Researcher: How does this 67-residue minibinder sit on its target, the ribosomal silencing factor RsfS from Chloroflexota?

Target: MERLKETRLFKLEEAEYHLAGGVALDTLELARHIVETIADKKGENVLLLDIQNISILADYFVIGSTTSERQAKAIVAEIKQEMKQTFDVRPLHIEGEPDSGWVLMDYGDVVVHLLTQEMRDYYDLEDLWQDGRTVVRML

Starting binder: EFEEFFEQMAEEGVEDEAEILARFREWMRENGFSEKEARFLVEKLERDPELREDFLEQYRERRRARQ

Predicted structure:
Amino acid sequence: MERLKETRLFKLEEAEYHLAGGVALDTLELARHIVETIADKKGENVLLLDIQNISILADYFVIGSTTSERQAKAIVAEIKQEMKQTFDVRPLHIEGEPDSGWVLMDYGDVVVHLLTQEMRDYYDLEDLWQDGRTVVRML
Amino acid sequence: EFEEFFEQMAEEGVEDEAEILARFREWMRENGFSEKEARFLVEKLERDPELREDFLEQYRERRRARQ
């Protein structure tokens, strides 16, 4: 039942994004671009959450799983490059090294979580932030 | 969620802004957040004065609503 509801919301959100042309939702466009970047670099279980109903700390969280230190390093580097090239945006802060198993990147209204699947399961981030609205889920 | 934190602080009558942020970090740890995430989010508030003021104003709004 919940999977059907999430699928429906994902489709509605995507249609709304295309109808709006993407320009009016710069923060969401930035977050979606990060999702695509992680997926292009073979990051797994990528989740885009709208957390505006929970906190003002950010509008969106992007959560992705990494499979190696090398991949994590590549994903972090590519996110930084794409954000600079496409949006002329630099991270405000990055916490954690690629070999730490959990890197946090602060892009202001978007926060990126890159974790090994083991760390993600242990800290249970999806459950911790479950009151957020799922915008994108890529397995 | 953070509403419970604001309600707790309002009930206790905490007014010192530095104490509110310190209590928020501890509250997050007690409510399932890792120290890494709690520290990251509190430091995000400390780095951005406008965000910090907006956070504190949410607290003040809840405190006024209880009166």

Modeller: All structures and binding outcomes here are computed, not measured. The binder's third helix lies against the target's strands, placing Phe40 among polar and charged neighbours. Binder Phe2, Phe24, Leu41, Leu45 and Leu51 gather around Leu57 in a target loop, while binder Phe33 meets the target's helical Leu128 and Trp129.

Researcher: Rank Phe40Trp against this baseline: which binds more strongly?

Modeller: The baseline, by prediction. Binder Phe40 rests against target His93, Glu95, Leu104, Asp106 and Val111. The variant has no reliable placement, perhaps because the larger indole fits this patch poorly.

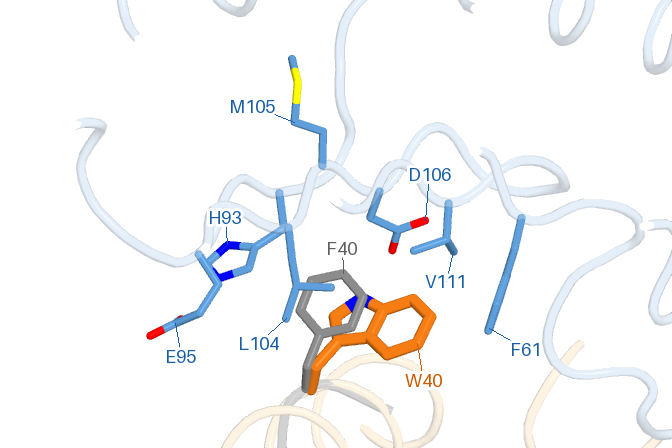
Phe40Trp overlaid on the baseline pose, with the old side chain gray, the new one orange and target residues, including His93, Leu104 and Val111, blue. Here and below, any dashes link polar atoms that lie close in one sampled model; a bond that most other predictions lack is treated as absent in the text.

Researcher: What happens to affinity with Phe33Met, Phe40Leu and Phe55Tyr together?

Modeller: Predicted affinity falls. The original rings cover separate target patches: Leu128 and Trp129, the strand surface, and Ile56, respectively. The new contacts are uncertain, and this step cannot apportion the loss.

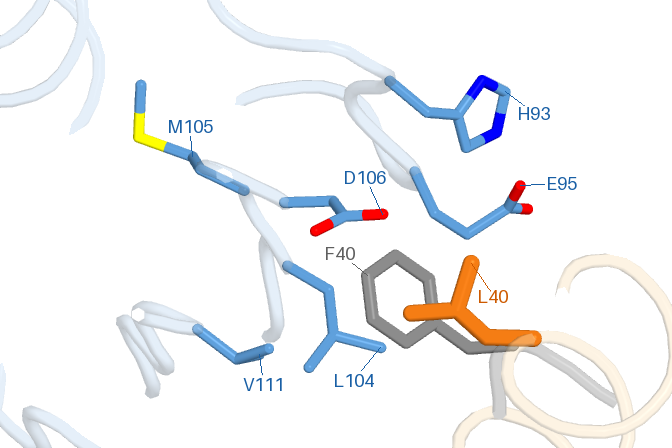
Phe40Leu overlaid on the baseline pose near target His93, Leu104 and Val111.

Researcher: Is binding worse or better with Glu37Val?

Modeller: Worse, as modelled. Glu37, in the binder's third helix, touches target Trp102 and hydrogen-bonds to target Trp129. Valine's side chain cannot form that bond, a plausible cause, though the variant's pose is unresolved.

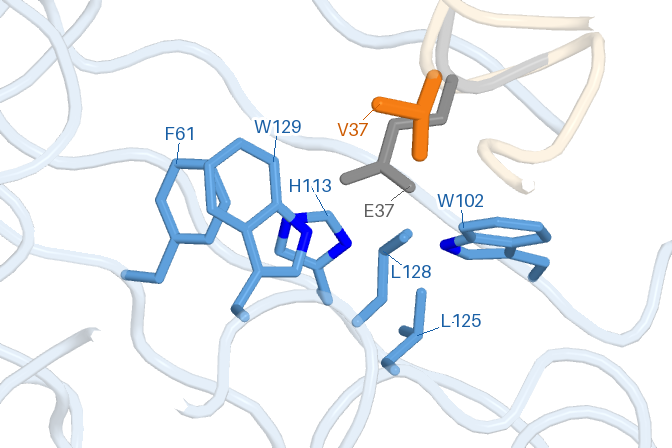
Glu37Val overlaid on the baseline pose near target Trp102, His113 and Trp129.

Researcher: Pick the word for binding with Phe33Met alone: stronger or weaker?

Modeller: Weaker, in the prediction. This binder loop residue normally lies against target Leu128 and Trp129. No dependable pose emerges with methionine, whose flexible chain may be a poor replacement for a flat ring.

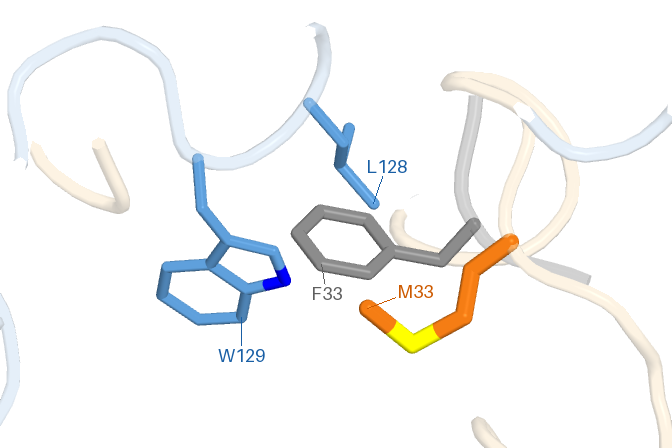
Phe33Met beside target Leu128 and Trp129.

Researcher: Would one expect Phe2Val to bind less well than the baseline?

Modeller: Yes, weaker binding is expected. Phe2, in the binder's N-terminal loop, spans target Ser55, Leu57 and Trp129. Valine is probably too short to bridge them, although its position is uncertain.

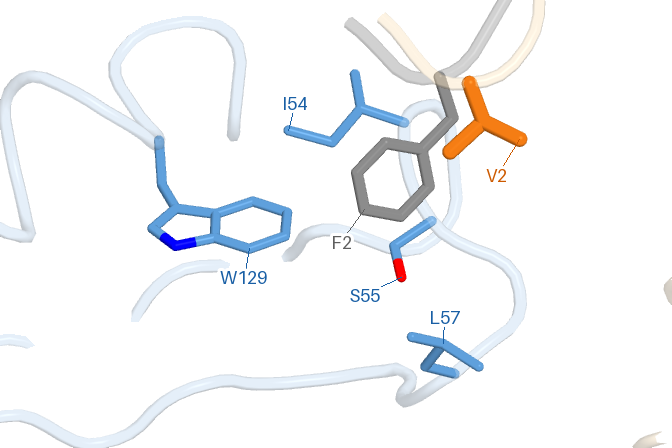
Phe2Val beside target Ser55, Leu57 and Trp129.

Researcher: Does combining Phe40Lys, Leu41Trp and Leu51Tyr strengthen, weaken or preserve binding?

Modeller: It weakens binding, by this estimate. Binder Leu41 contacts target Leu57 and Trp129, and binder Leu51, in the fourth helix, contacts target Ile56 and Leu57. Larger rings could crowd these sites, while lysine removes the aromatic face at position 40. Without a trustworthy pose, either explanation remains open.

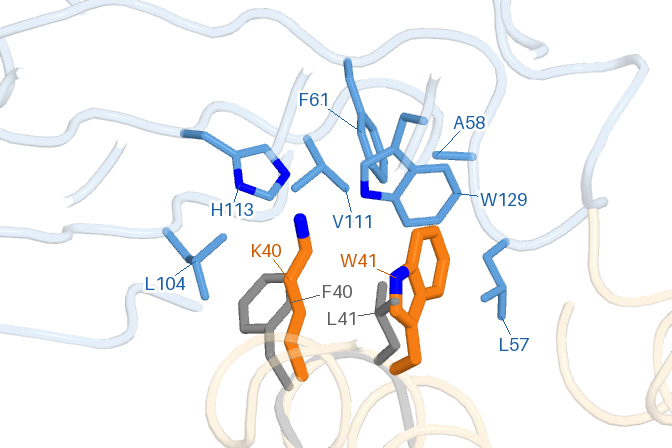
Phe40Lys and Leu41Trp overlaid on the baseline pose near target Leu57, Leu104 and Trp129.

Researcher: Which binds more strongly, Lys36Asn or the baseline?

Modeller: The baseline is predicted to. Lys36, in the binder's third helix, runs along target Glu95, Trp102 and Leu104 and hydrogen-bonds to the backbone of that tryptophan. Asparagine may lack the reach, though the variant cannot be placed securely.

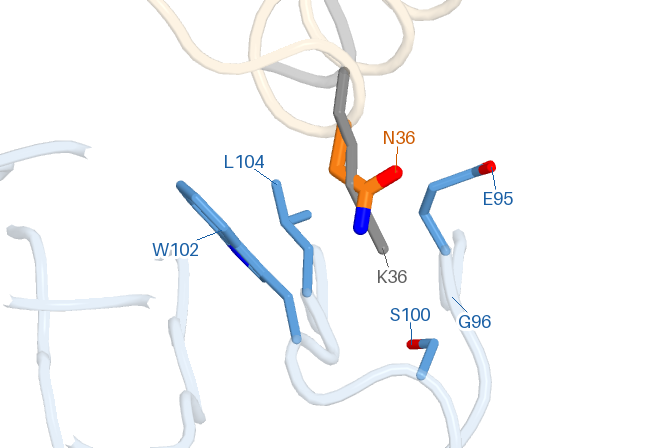
Lys36Asn beside target Glu95, Trp102 and Leu104.

Researcher: How does affinity respond to Phe2Ile, Phe24Trp and Leu45Phe?

Modeller: Computed affinity drops, so the starting design remains the baseline. All three original residues, including Phe24 from the binder's second helix, touch target Leu57. Reshaping them together may spoil the fit despite keeping them hydrophobic, but the new arrangement is unclear.

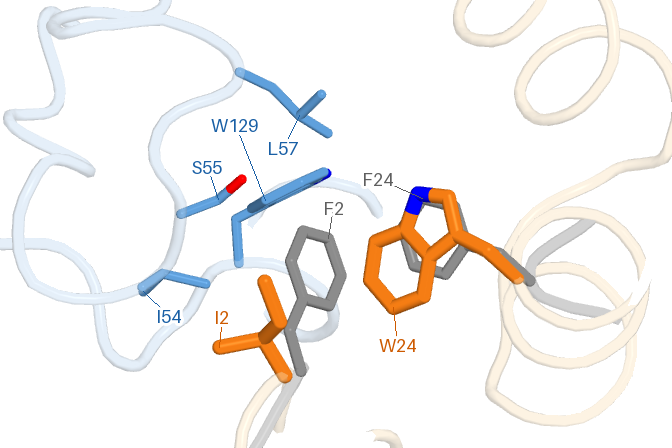
Phe2Ile and Phe24Trp overlaid on the baseline pose near target Ser55, Leu57 and Trp129.

Researcher: Does Glu1Met make binding worse or better?

Modeller: Far better, by prediction, and it joins the baseline. At the binder's N-terminus, glutamate only grazes target Asn53, Ile54 and Asp131. Methionine settles against target Ile54 and Trp129, and its backbone hydrogen-bonds to that of Ile54. A nonpolar side chain probably anchors the terminus here, outweighing the contacts lost between binder Phe2 and target Ser55 and between binder Phe24 and target Leu57.

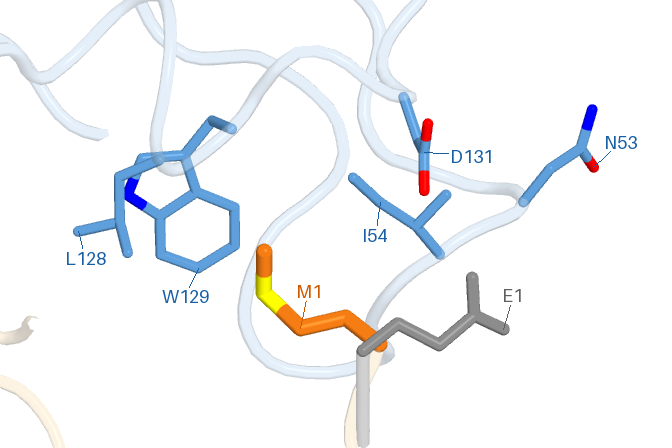
Glu1Met beside target Asn53, Ile54, Trp129 and Asp131.

Researcher: With Asp54Arg, is binding stronger or weaker?

Modeller: Stronger, as modelled, and it is carried forward. Asp54, in the binder's fourth helix, only brushes target Arg3 and Ile56, and the new arginine only brushes that isoleucine. These contacts do not explain the gain.

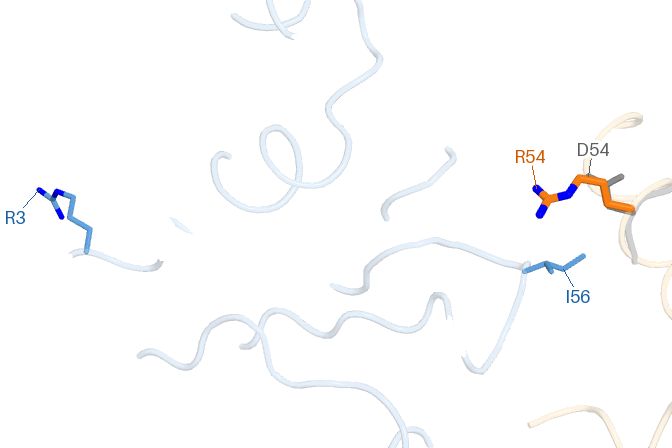
Asp54Arg beside target Arg3 and Ile56.

Researcher: Would you anticipate poorer binding with Glu17Leu, Ser34Pro and Tyr59Ile?

Modeller: No, better binding is predicted, and all three enter the baseline. In the loop before the binder's third helix, Pro34 keeps serine's contacts with target Trp102 and Tyr123 and adds Leu125. Its nonpolar ring may suit that patch and stiffen the loop. Elsewhere, binder Arg47 gains packing against target Asp106 and binder Phe55 against target Leu57, while binder Leu51 leaves target Ile56. Binder positions 17 and 59 make no lasting target contact before or after, but could influence the fold, so no single substitution earns the credit.

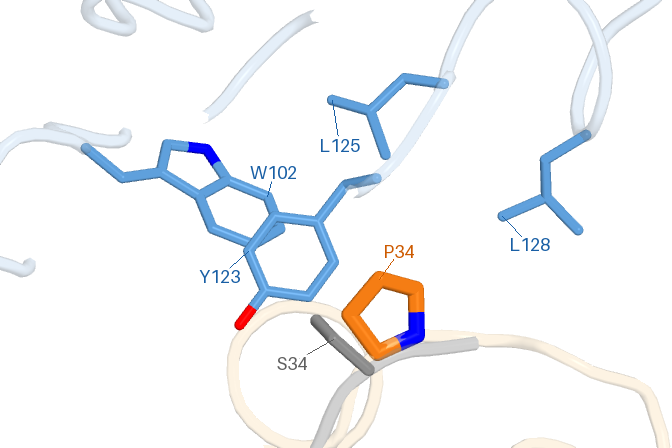
Ser34Pro beside target Trp102, Tyr123 and Leu125.

Researcher: What is your estimate for Arg54Met: does it strengthen, weaken or preserve binding?

Modeller: It roughly preserves predicted binding, and the baseline keeps Arg54. Arginine skims target Ile56, while methionine skims target Leu4, Arg8 and Ile56. Since a neutral residue does about as well, the earlier gain may owe more to removing aspartate than to adding positive charge.

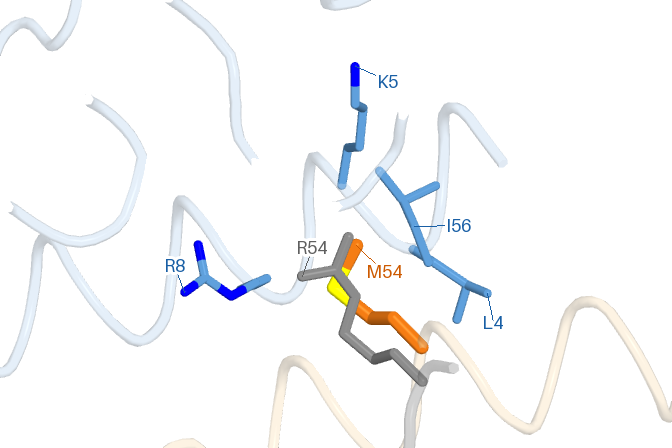
Arg54Met beside target Leu4, Arg8 and Ile56.

Researcher: How does a variant with Met1Arg, Phe40Arg and Arg47Lys rank against the baseline?

Modeller: The baseline is predicted to bind far more strongly. Charges replace the binder's hydrophobic contacts with target Ile54 and the strand surface. Lysine also replaces binder Arg47, which leans on target His93 and forms a salt bridge with target Asp106. Any of these could contribute, and no convincing pose distinguishes them.

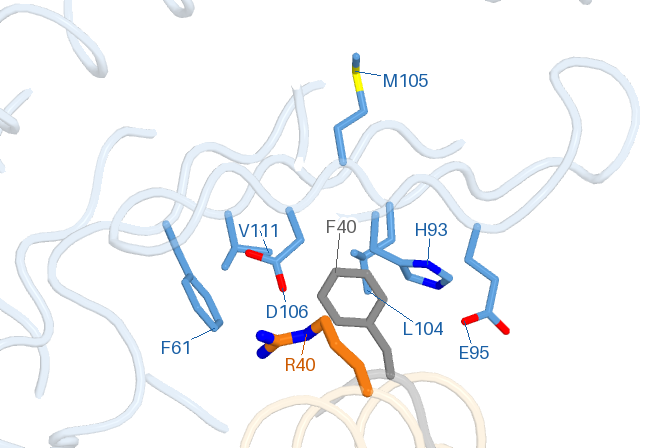
Phe40Arg beside target His93, Glu95, Leu104 and Asp106.

Researcher: What does Glu37Arg do to affinity?

Modeller: Predicted affinity falls sharply. Binder Glu37 now sits among target Trp102, His113 and Trp129, still hydrogen-bonded to the last. Arginine's placement is unknown, but like valine it lacks a side-chain acceptor, and its length and positive charge may add to the mismatch.

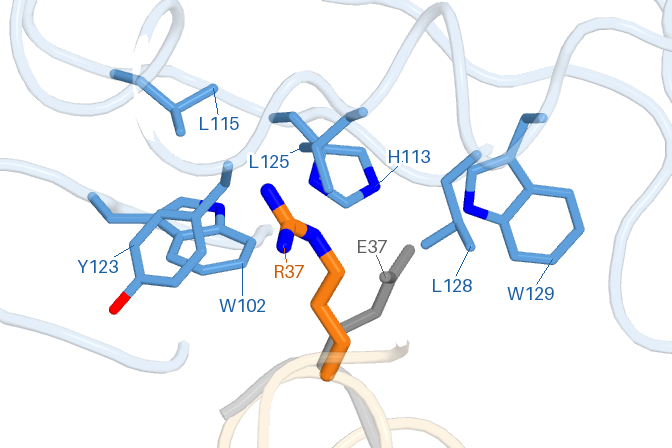
Glu37Arg overlaid on the baseline pose near target Trp102, His113 and Trp129.

Researcher: Is binding worse or better with Glu37Asp, Leu51Glu and Gln58Tyr?

Modeller: Much worse, as computed. Aspartate keeps the charge but may fall short of target Trp129. Binder position 51 brings a charge where leucine meets target Leu57, and position 58 adds bulk where glutamine meets target Ile56. With the pose unsettled and the substitutions combined, aspartate's own effect is unknown.

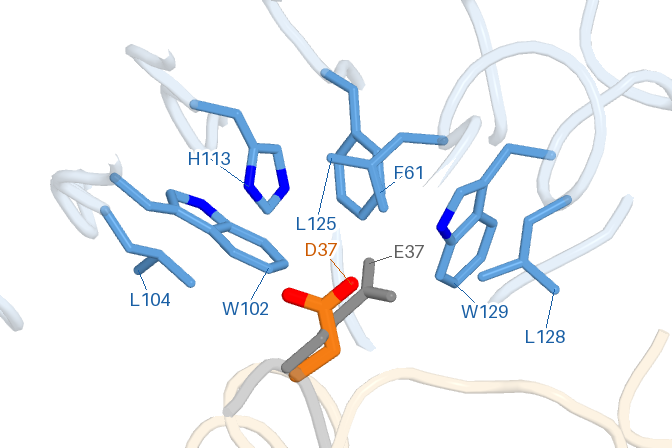
Glu37Asp beside target Trp102, His113 and Trp129.

Researcher: Which word fits binding with Met1Glu, Phe2Val and Lys44Arg: stronger or weaker?

Modeller: Weaker, by a large predicted margin, and with no reliable pose. Met1Glu reverses a favorable substitution, and Phe2Val is unfavorable on its own in the starting design. Binder Lys44 touches target Val111, forms a salt bridge with target Asp106 and hydrogen-bonds to the backbone of target Gly108. Whether arginine could do likewise remains open.

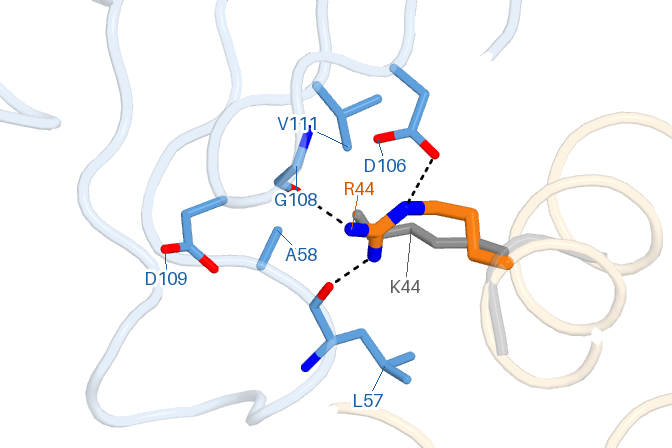
Lys44Arg beside target Asp106, Gly108 and Val111.

Researcher: Should Met1Phe be expected to bind less well than the baseline?

Modeller: Yes, far weaker binding is expected. Phenylalanine still contacts target Ile54 and Trp129, but the backbone hydrogen bond to Ile54 disappears. Methionine's flexibility may allow packing and backbone pairing together, where a rigid ring does not.

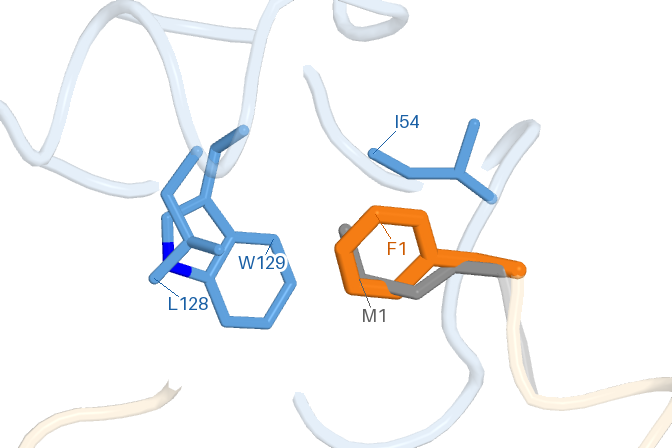
Met1Phe beside target Ile54, Leu128 and Trp129.

Researcher: Which design ranks highest overall?

Modeller: The one carrying Glu1Met, Glu17Leu, Ser34Pro, Asp54Arg and Tyr59Ile. Its interface is confidently modelled, and its predicted binding is far better than the starting design's.

Its sequence: MFEEFFEQMAEEGVEDLAEILARFREWMRENGFPEKEARFLVEKLERDPELRERFLEQIRERRRARQ

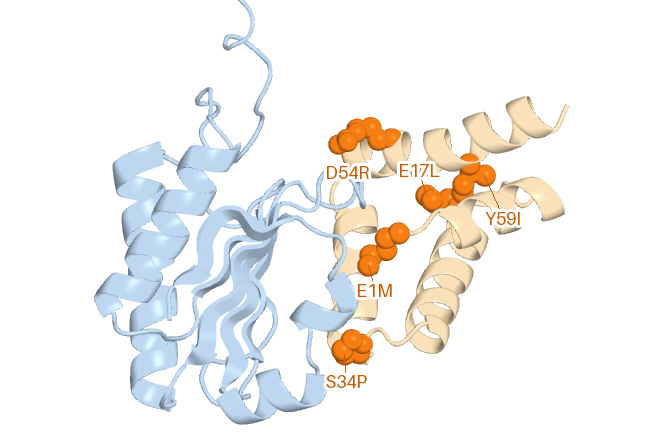
The final complex, with the target pale blue, the binder pale orange and side chains that differ from the start as orange spheres.

Researcher: What does this target want from a binder?

Modeller: The predictions favor methionine at binder position 1, packing and pairing backbones with target Ile54, and phenylalanines at 2, 33 and 40. They favor a long lysine at 36 reaching the backbone of target Trp102, and glutamate at 37 accepting a hydrogen bond from target Trp129. At binder position 54, arginine or methionine is preferable to aspartate.

Support is less direct for binder Pro34, for Lys44 and Arg47 facing target Asp106, and for the hydrophobic residues at 24, 41, 45, 51 and 55 around target Leu57, because these change only in combinations.

The predictions argue against glutamate or phenylalanine at binder position 1, shortening 2 or 36, removing the ring at 33, enlarging it at 40, and valine or arginine at 37. Hydrophobicity alone appears insufficient: the favored side chains fit their patches while leaving the hydrogen bonds intact.